This site on Ribonuclease HI from Staphylococcaceae poses a problem of mixed chemistry: a binder has to cover hydrophobic side chains on β-strands while accommodating the acidic and basic residues of neighbouring helices and loops. All structures and binding effects described here were computed with a model, not measured.

Target sequence: MALIYIDAAARQNPVYAAGAAVINDEGTRHEFKFDLGALDNHEAEWAVLDKAVDEVIALNITSVIIHTDSKIISDSFDRYFVKNKKFQPYFNSVRRKSAGFDLFLVSHTPRNRNKSADHLAKEALYKYTKK

Starting nanobody, numbered sequentially along its chain: QVQLQESGGGLVQAGGSLRLTCALSERNIDTYNSGWFRQPPGKEREFVASLGPRRERAHYTDSVKGRFTISRDNAENTLYLQMNSLKTEDTAVYYCAALILFYVDDPPRPNYWGQGTQVTVSS

Predicted starting complex, target first:
């Protein structure tokens, strides 16, 4: 069973976002940074989740708990429903990918317990917006 | 429409054992990823153990590995959590869950949760 921590970082003027995932797989740590482009903070949190699931699949991990500080995202997976059409493509993409898992949980984690992913997301934002 | 009912909680001394039972209202428990979660005092609900729909895999949070055993009786439509070598840190409300790991159903089904049973471990 792997523990995944995700976070996004976004800025205004211009709008830009980056994300990160920290994957702890039975003592092995993987770190990923994502260039998300011109997404706002809310859409960026969904995009990070979708990209993190791709990396989990590429690592042949089939049992996961994904930690996010987005209560909206964790509630959406508890209900298996997303009302907002802007987020439905991300939810549907992740849901389809989750069908191959033995365990797939999306859990809320307070920001102060998600600091590694937060730091990496901010590093990624700086990297992808540096000229 | 799944209804879940936990039992077997109570007060126990550290080092003791308890067995939690979860009765499911639907006969197809083996079509769910089933699990136990707990909410310690003042904390968010956290994962304890799960048993997949393939029945070959159980998963445990690190703090309970080797002490807790999840199992299922399909004939009784019942999920169990055997808790041995209990510690004061195991004090929590324990919830049974039926977790949908699925293909897209139309409409999608939610996860289902029990009402919870209190486990208190005294030193």
């Amino acid at each position: 069973m792997a523990l995944i921590y995700i976070d996004a970082a976004a800025r205004q003027n211009p709008v830009y976002a980056a994300g990160a995932a920290v994957i702890n797989d039975e003592g092995t740590r993987h770190e990923f940074k994502f260039d998300l482009g011109a997404l706002d903070n809310h859409e960026a949190e969904w995009a990070v989740l979708d990209k993190a699931v791709d990396e989990v699949i590429a690592l042949n991990i089939t049992s996961v708990i994904i930690h996010t500080d987005s209560k909206i995202i964790s509630d959406s997976f508890d209900r298996y429903f997303v009302k907002n059409k802007k987020f439905q493509p991300y939810f549907n993409s992740v849901r389809r990918k989750s069908a191959g898992f033995d365990l797939f949980l999306v859990s809320h984690t307070p920001r102060n317990r998600n600091k590694s992913a937060d730091h990496l997301a901010k590093e990624a934002l700086y990297k992808y917006t540096k000229k | 429409q799944v209804q879940l009912q936990e039992s077997g909680g109570g007060l126990v001394q550290a080092g003791g054992s308890l067995r939690l039972t979860c009765a499911l209202s639907e006969r197809n428990i083996d079509t769910y990823n089933s699990g136990w979660f707990r909410q310690p005092p003042g904390k968010e609900r956290e994962f304890v153990a799960s048993l997949g729909p393939r029945r070959e895999r159980a998963h445990y949070t690190d703090s309970v590995k080797g002490r807790f055993t999840i199992s299922r009786d399909n004939a009784e439509n019942t999920l169990y959590l055997q808790m041995n070598s209990l510690k004061t840190e195991d004090t929590a409300v324990y919830y049974c869950a039926a977790l949908i790991l699925f293909y897209v159903d139309d409409p999608p089904r939610p996860n289902y949760w029990g009402q919870g049973t209190q486990v208190t471990v005294s030193s």

Initially, the binder's framework residues F37 and F47 covered the strands around target L105. CDR2 met target T62, S63 and D102, while CDR3 lay against target D78, R79 and Y80. Each design was made from the current lead, at first this nanobody.

I100->P was evaluated for its predicted effect on binding, and the call was strongly unfavorable. In CDR3, I100 had only grazed target Y80, and the variant could not be placed reliably. Proline restricts the backbone, so it may have distorted this version of the loop.

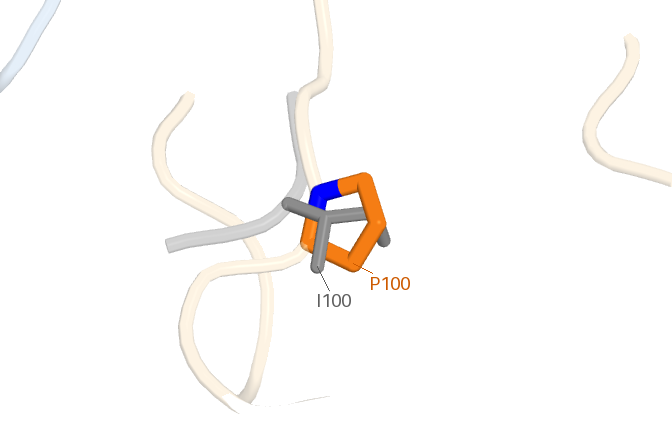
I100->P, with no target residue near enough to draw; close-ups show old side chains in gray, new ones in orange and target residues in blue. Dashes in these pictures mark polar contacts in a single prediction; the description keeps to bonds found in a majority of the models.

R109->A probably impaired binding severely, according to the model. This CDR3 arginine had only brushed target R79 and Y80, too little contact to explain why no dependable complex emerged without it.

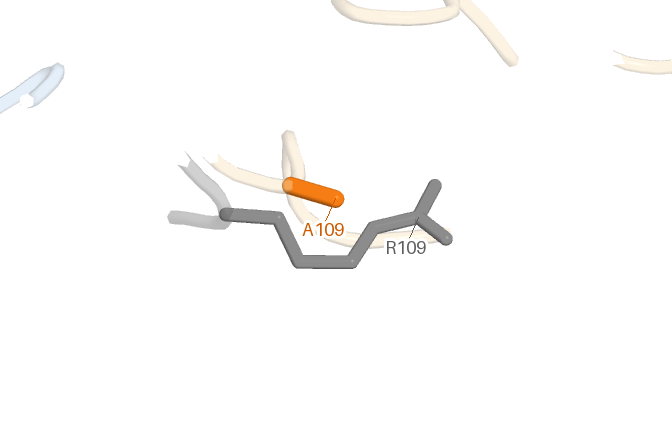
R109->A, with no target residue near enough to draw.

The predicted affinity of L101->R + F102->L + N111->R, set against the current lead, came out about even. In CDR3, R101 stayed marginal, L102 loosened the contact with target Y80, and R111 gave up the hydrogen bonds to target D78. The binder shifted, losing other contacts but bringing its Y103, D106 and P107 against target R95, Y80 and S98, respectively. These gains may have offset the losses, but the mutations were not kept.

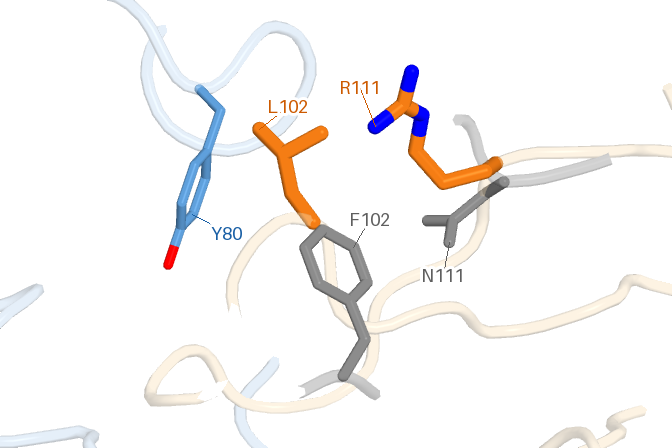
F102->L + N111->R near target Y80, with the old binder overlaid on the new pose.

Modelled binding by L101->V + F102->M + V104->T trailed far behind the current lead, with no reliable placement. Of these CDR3 residues, only F102 had packed firmly, against target Y80. Losing that aromatic pairing may have mattered, although its effect was not isolated.

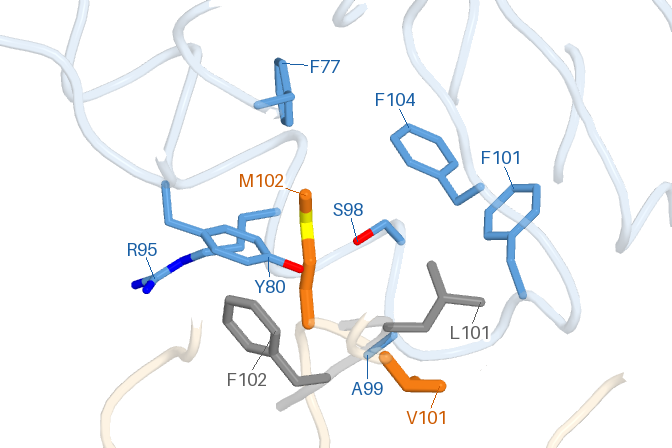
L101->V + F102->M among target residues including Y80, F101 and F104.

V104->W was evaluated alone, and the computed call was unfavorable. The valine had skimmed target R95 and R96, whereas tryptophan rested against R95. Aromatic rings often suit arginine, so the added contact did not explain the decline.

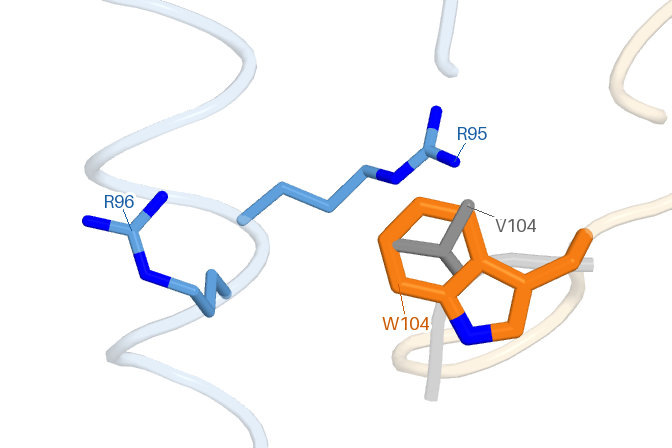
V104->W beside target R95 and R96.

R57->H probably made little difference to binding, as modelled. The CDR2 arginine had formed a salt bridge with target D102 and a hydrogen bond to target T62. Histidine hydrogen-bonded to D102 instead, apparently an adequate substitute. The starting nanobody remained the current lead.

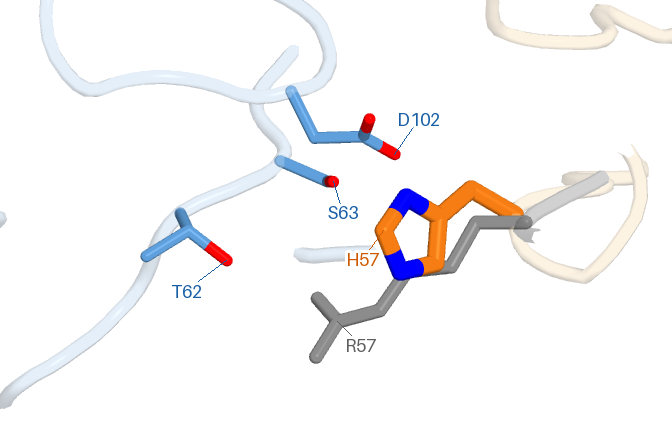
R57->H beside target T62, S63 and D102.

The predicted affinity of E56->G came out ahead, and this design became the current lead. Neither residue at this CDR2 position made lasting contact with the target. Glycine may have eased the loop's geometry, or removing a negative charge may have helped CDR2 approach acidic target D102.

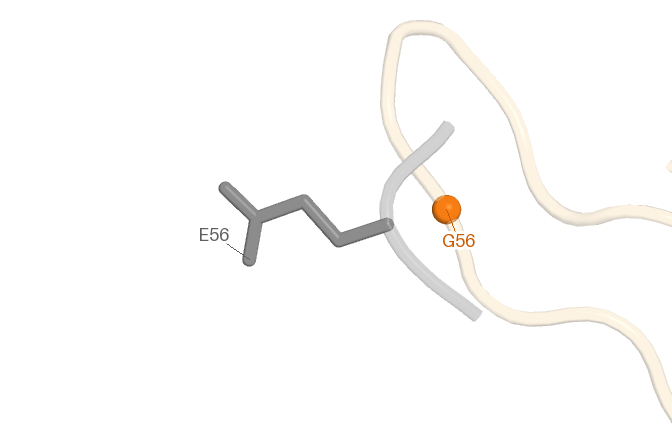
E56->G, with no target residue within drawing range.

Computed binding by R109->A, now on the G56 background, fell far short of the current lead. The arginine had touched target Y80 only lightly, yet the variant again lacked a credible pose, suggesting an indirect role in shaping CDR3.

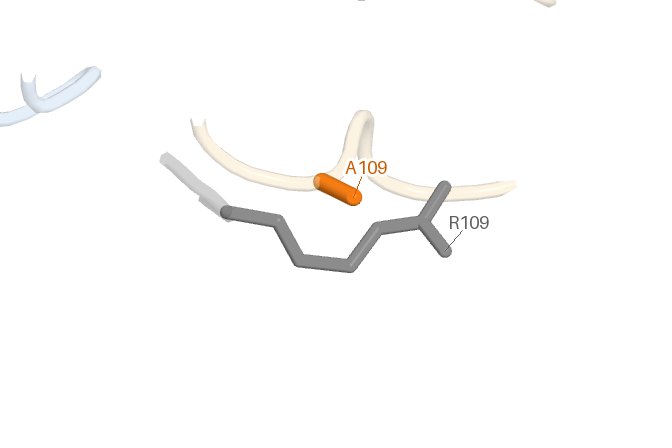
R109->A, with no target residue within drawing range.

N111->L was evaluated, and the predicted effect was strongly unfavorable. Binder N111 had held target D78 through backbone and side-chain hydrogen bonding, and the variant could not be positioned with confidence. Leucine's side chain cannot hydrogen-bond, a plausible cost here. The earlier arginine had lost these bonds too, but in a shifted complex with other contacts.

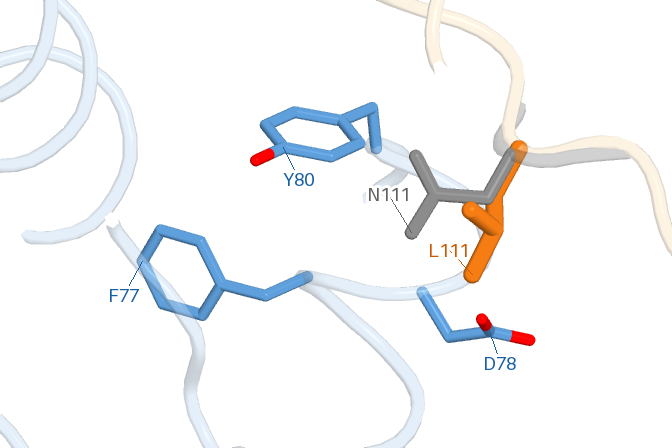
N111->L overlaid on the earlier pose, near target F77, D78 and Y80.

S50->M + F102->M + V104->W was predicted to impair binding greatly, leaving no trustworthy pose. Binder S50 in CDR2 had grazed target L103, F102 had grazed target Y80 and A99, and the V104 backbone had hydrogen-bonded to target R95. Added bulk may have crowded the interface, but no single mutation could be blamed.

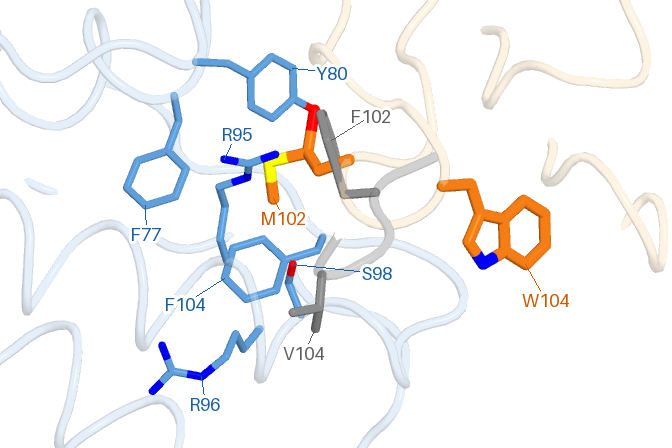
F102->M + V104->W among target residues including Y80, R95 and R96.

The computed affinity of I100->P + F102->P + R109->A came out ahead, and all three mutations were carried forward. Binder P102 settled against target S98 and A99, while P100 made no steady contact and A109 stayed marginal. Elsewhere, binder K65 gained a salt bridge to target E26, and binder L99 and W113 lost packing. Both I100->P and R109->A had been very damaging alone, so they evidently depended on context. Perhaps the prolines together set a loop shape that no longer needed the arginine.

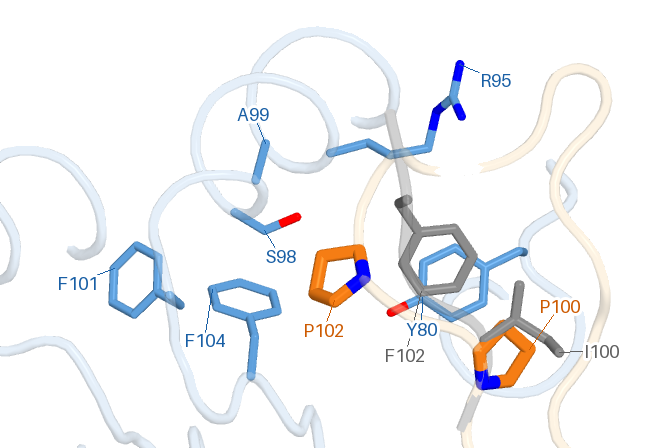
F102->P + I100->P with target residues including Y80, S98 and A99.

Predicted binding by R57->L + A109->V + N111->D lagged far behind the current lead, and no reliable complex emerged. Leucine could not keep the salt bridge to target D102, valine enlarged a residue near target Y80, and aspartate introduced an acid where the binder had met target D78. Charge repulsion was one plausible contributor.

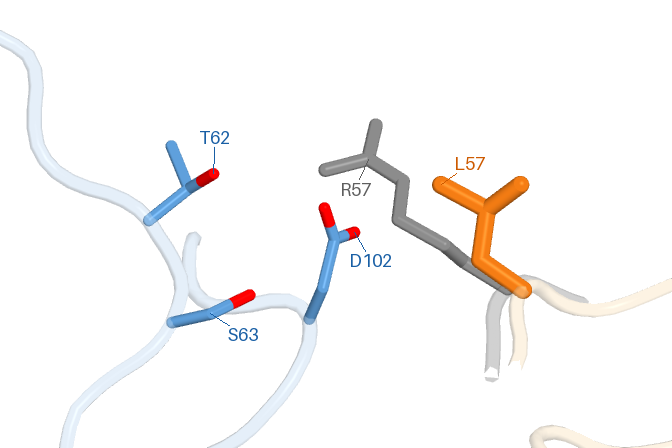
R57->L overlaid on the earlier pose, near target T62, S63 and D102.

For N33->D + Y103->F + A109->G, the computed call was strongly unfavorable, with no dependable placement. N33 in CDR1 had hydrogen-bonded to the backbone of target D102, and aspartate would lack its donor group while approaching another acid. Binder Y103, which had lain against target R95 and A99, lost its hydroxyl, and G109 may have loosened CDR3. These effects could not be separated.

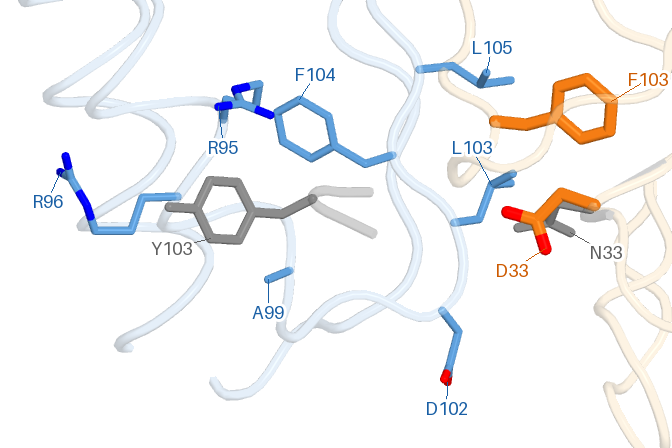
Y103->F + N33->D overlaid on the earlier pose, with target residues including R95, A99 and D102.

G52->S + Y103->D + P108->D probably weakened binding severely, as the model saw it, and its pose was uncertain. G52 in CDR2 had made no steady contact, but in CDR3, Y103 had packed against target R95 and A99, and P108 against target Y80 and R95. Replacing both rings with acids may have removed too much packing.

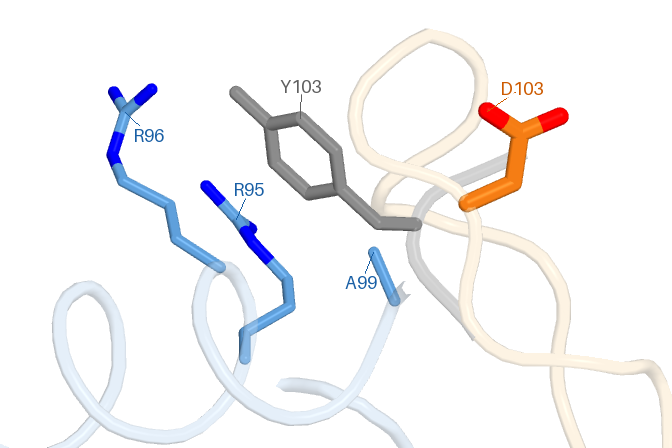
Y103->D beside target R95, R96 and A99.

The expected affinity of S50->E + H59->F + P108->L came out far behind, without a convincing pose. Glutamate introduced charge near hydrophobic target L103, phenylalanine could not keep the hydrogen bond from binder H59 to target S63, and leucine replaced the proline lying against target Y80 and R95. Any of these could have contributed.

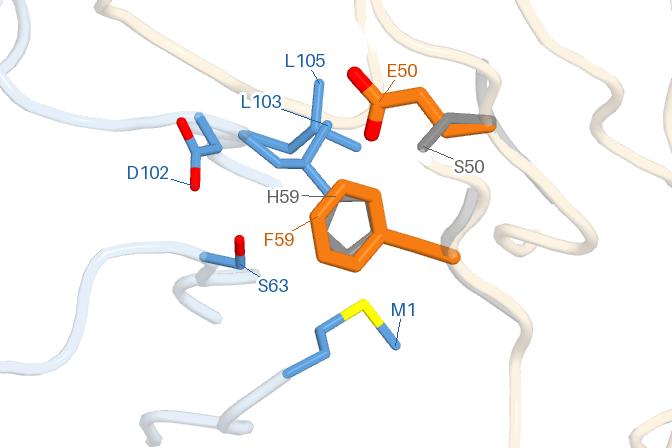
H59->F + S50->E overlaid on the earlier pose, with target residues including M1, S63 and L103.

Modelled binding by S34->L + G52->S + Y103->D surpassed that of the current lead, and the mutations were kept. Binder L34 in CDR1, like the serine, made no steady contact, S52 brushed target D102, and D103 still packed against target A99 but no longer R95. Binder H59 gained a hydrogen bond to target D102 and lost packing on S63, while binder R57 lost its salt bridge. G52->S + Y103->D had fared very poorly alongside P108->D, suggesting that losing the proline had been costly, that L34 helped from within the binder, or both.

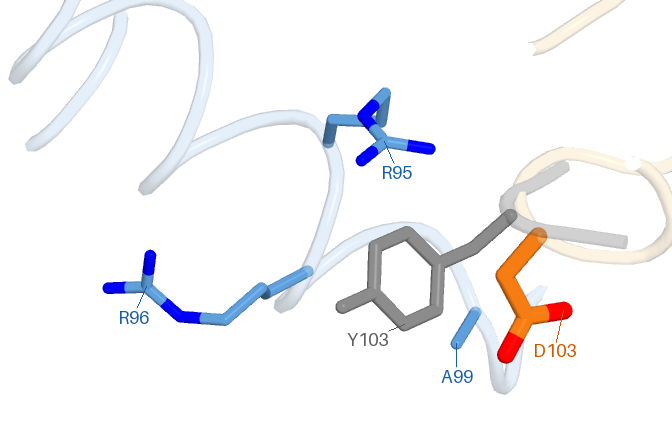
Y103->D with target R95, R96 and A99.

That design was the best overall, predicted to bind far better than the start. It carried S34->L + G52->S + E56->G + I100->P + F102->P + Y103->D + R109->A.

Final sequence: QVQLQESGGGLVQAGGSLRLTCALSERNIDTYNLGWFRQPPGKEREFVASLSPRRGRAHYTDSVKGRFTISRDNAENTLYLQMNSLKTEDTAVYYCAALPLPDVDDPPAPNYWGQGTQVTVSS

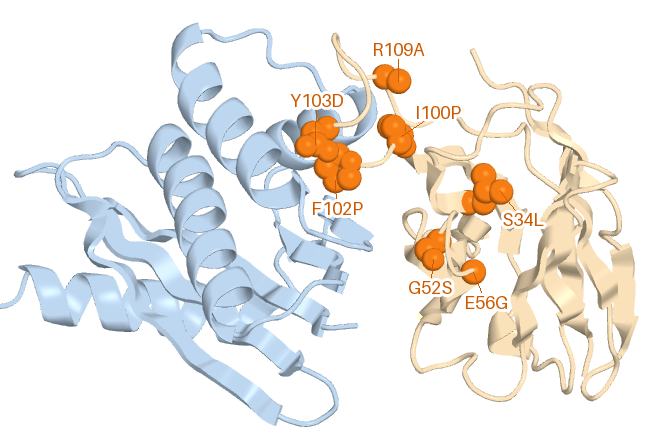
The whole final complex, with the target pale blue, the binder pale orange and side chains that differ from the start as orange spheres.

Overall, the predictions favored hydrophobic cover for the strands, bordered by hydrogen bonds. Binder F37 and F47 covered target L105, with F47 also reaching M1, I65 and L103, while binder E44 and W113 hydrogen-bonded to target H108 and D78, respectively. None of these framework positions was varied. The target's acids were met by polar, largely neutral partners: binder N33 and H59 at target D102, and binder N111 at target D78. A salt bridge from binder position 57 appeared dispensable.

Along the helices, the predictions favored a proline-rich CDR3, with P102 on target S98, P108 on target Y80 and R95, and P110 on target R79. Glycine at binder position 56 was the only mutation to help in isolation. The predictions argued against tryptophan at binder position 104 and leucine at 111 and, less certainly because they came in combinations, against acids at 33, 50, 108 and 111. Binder P100 and A109 were favored only together with P102, so the three are best carried as a set.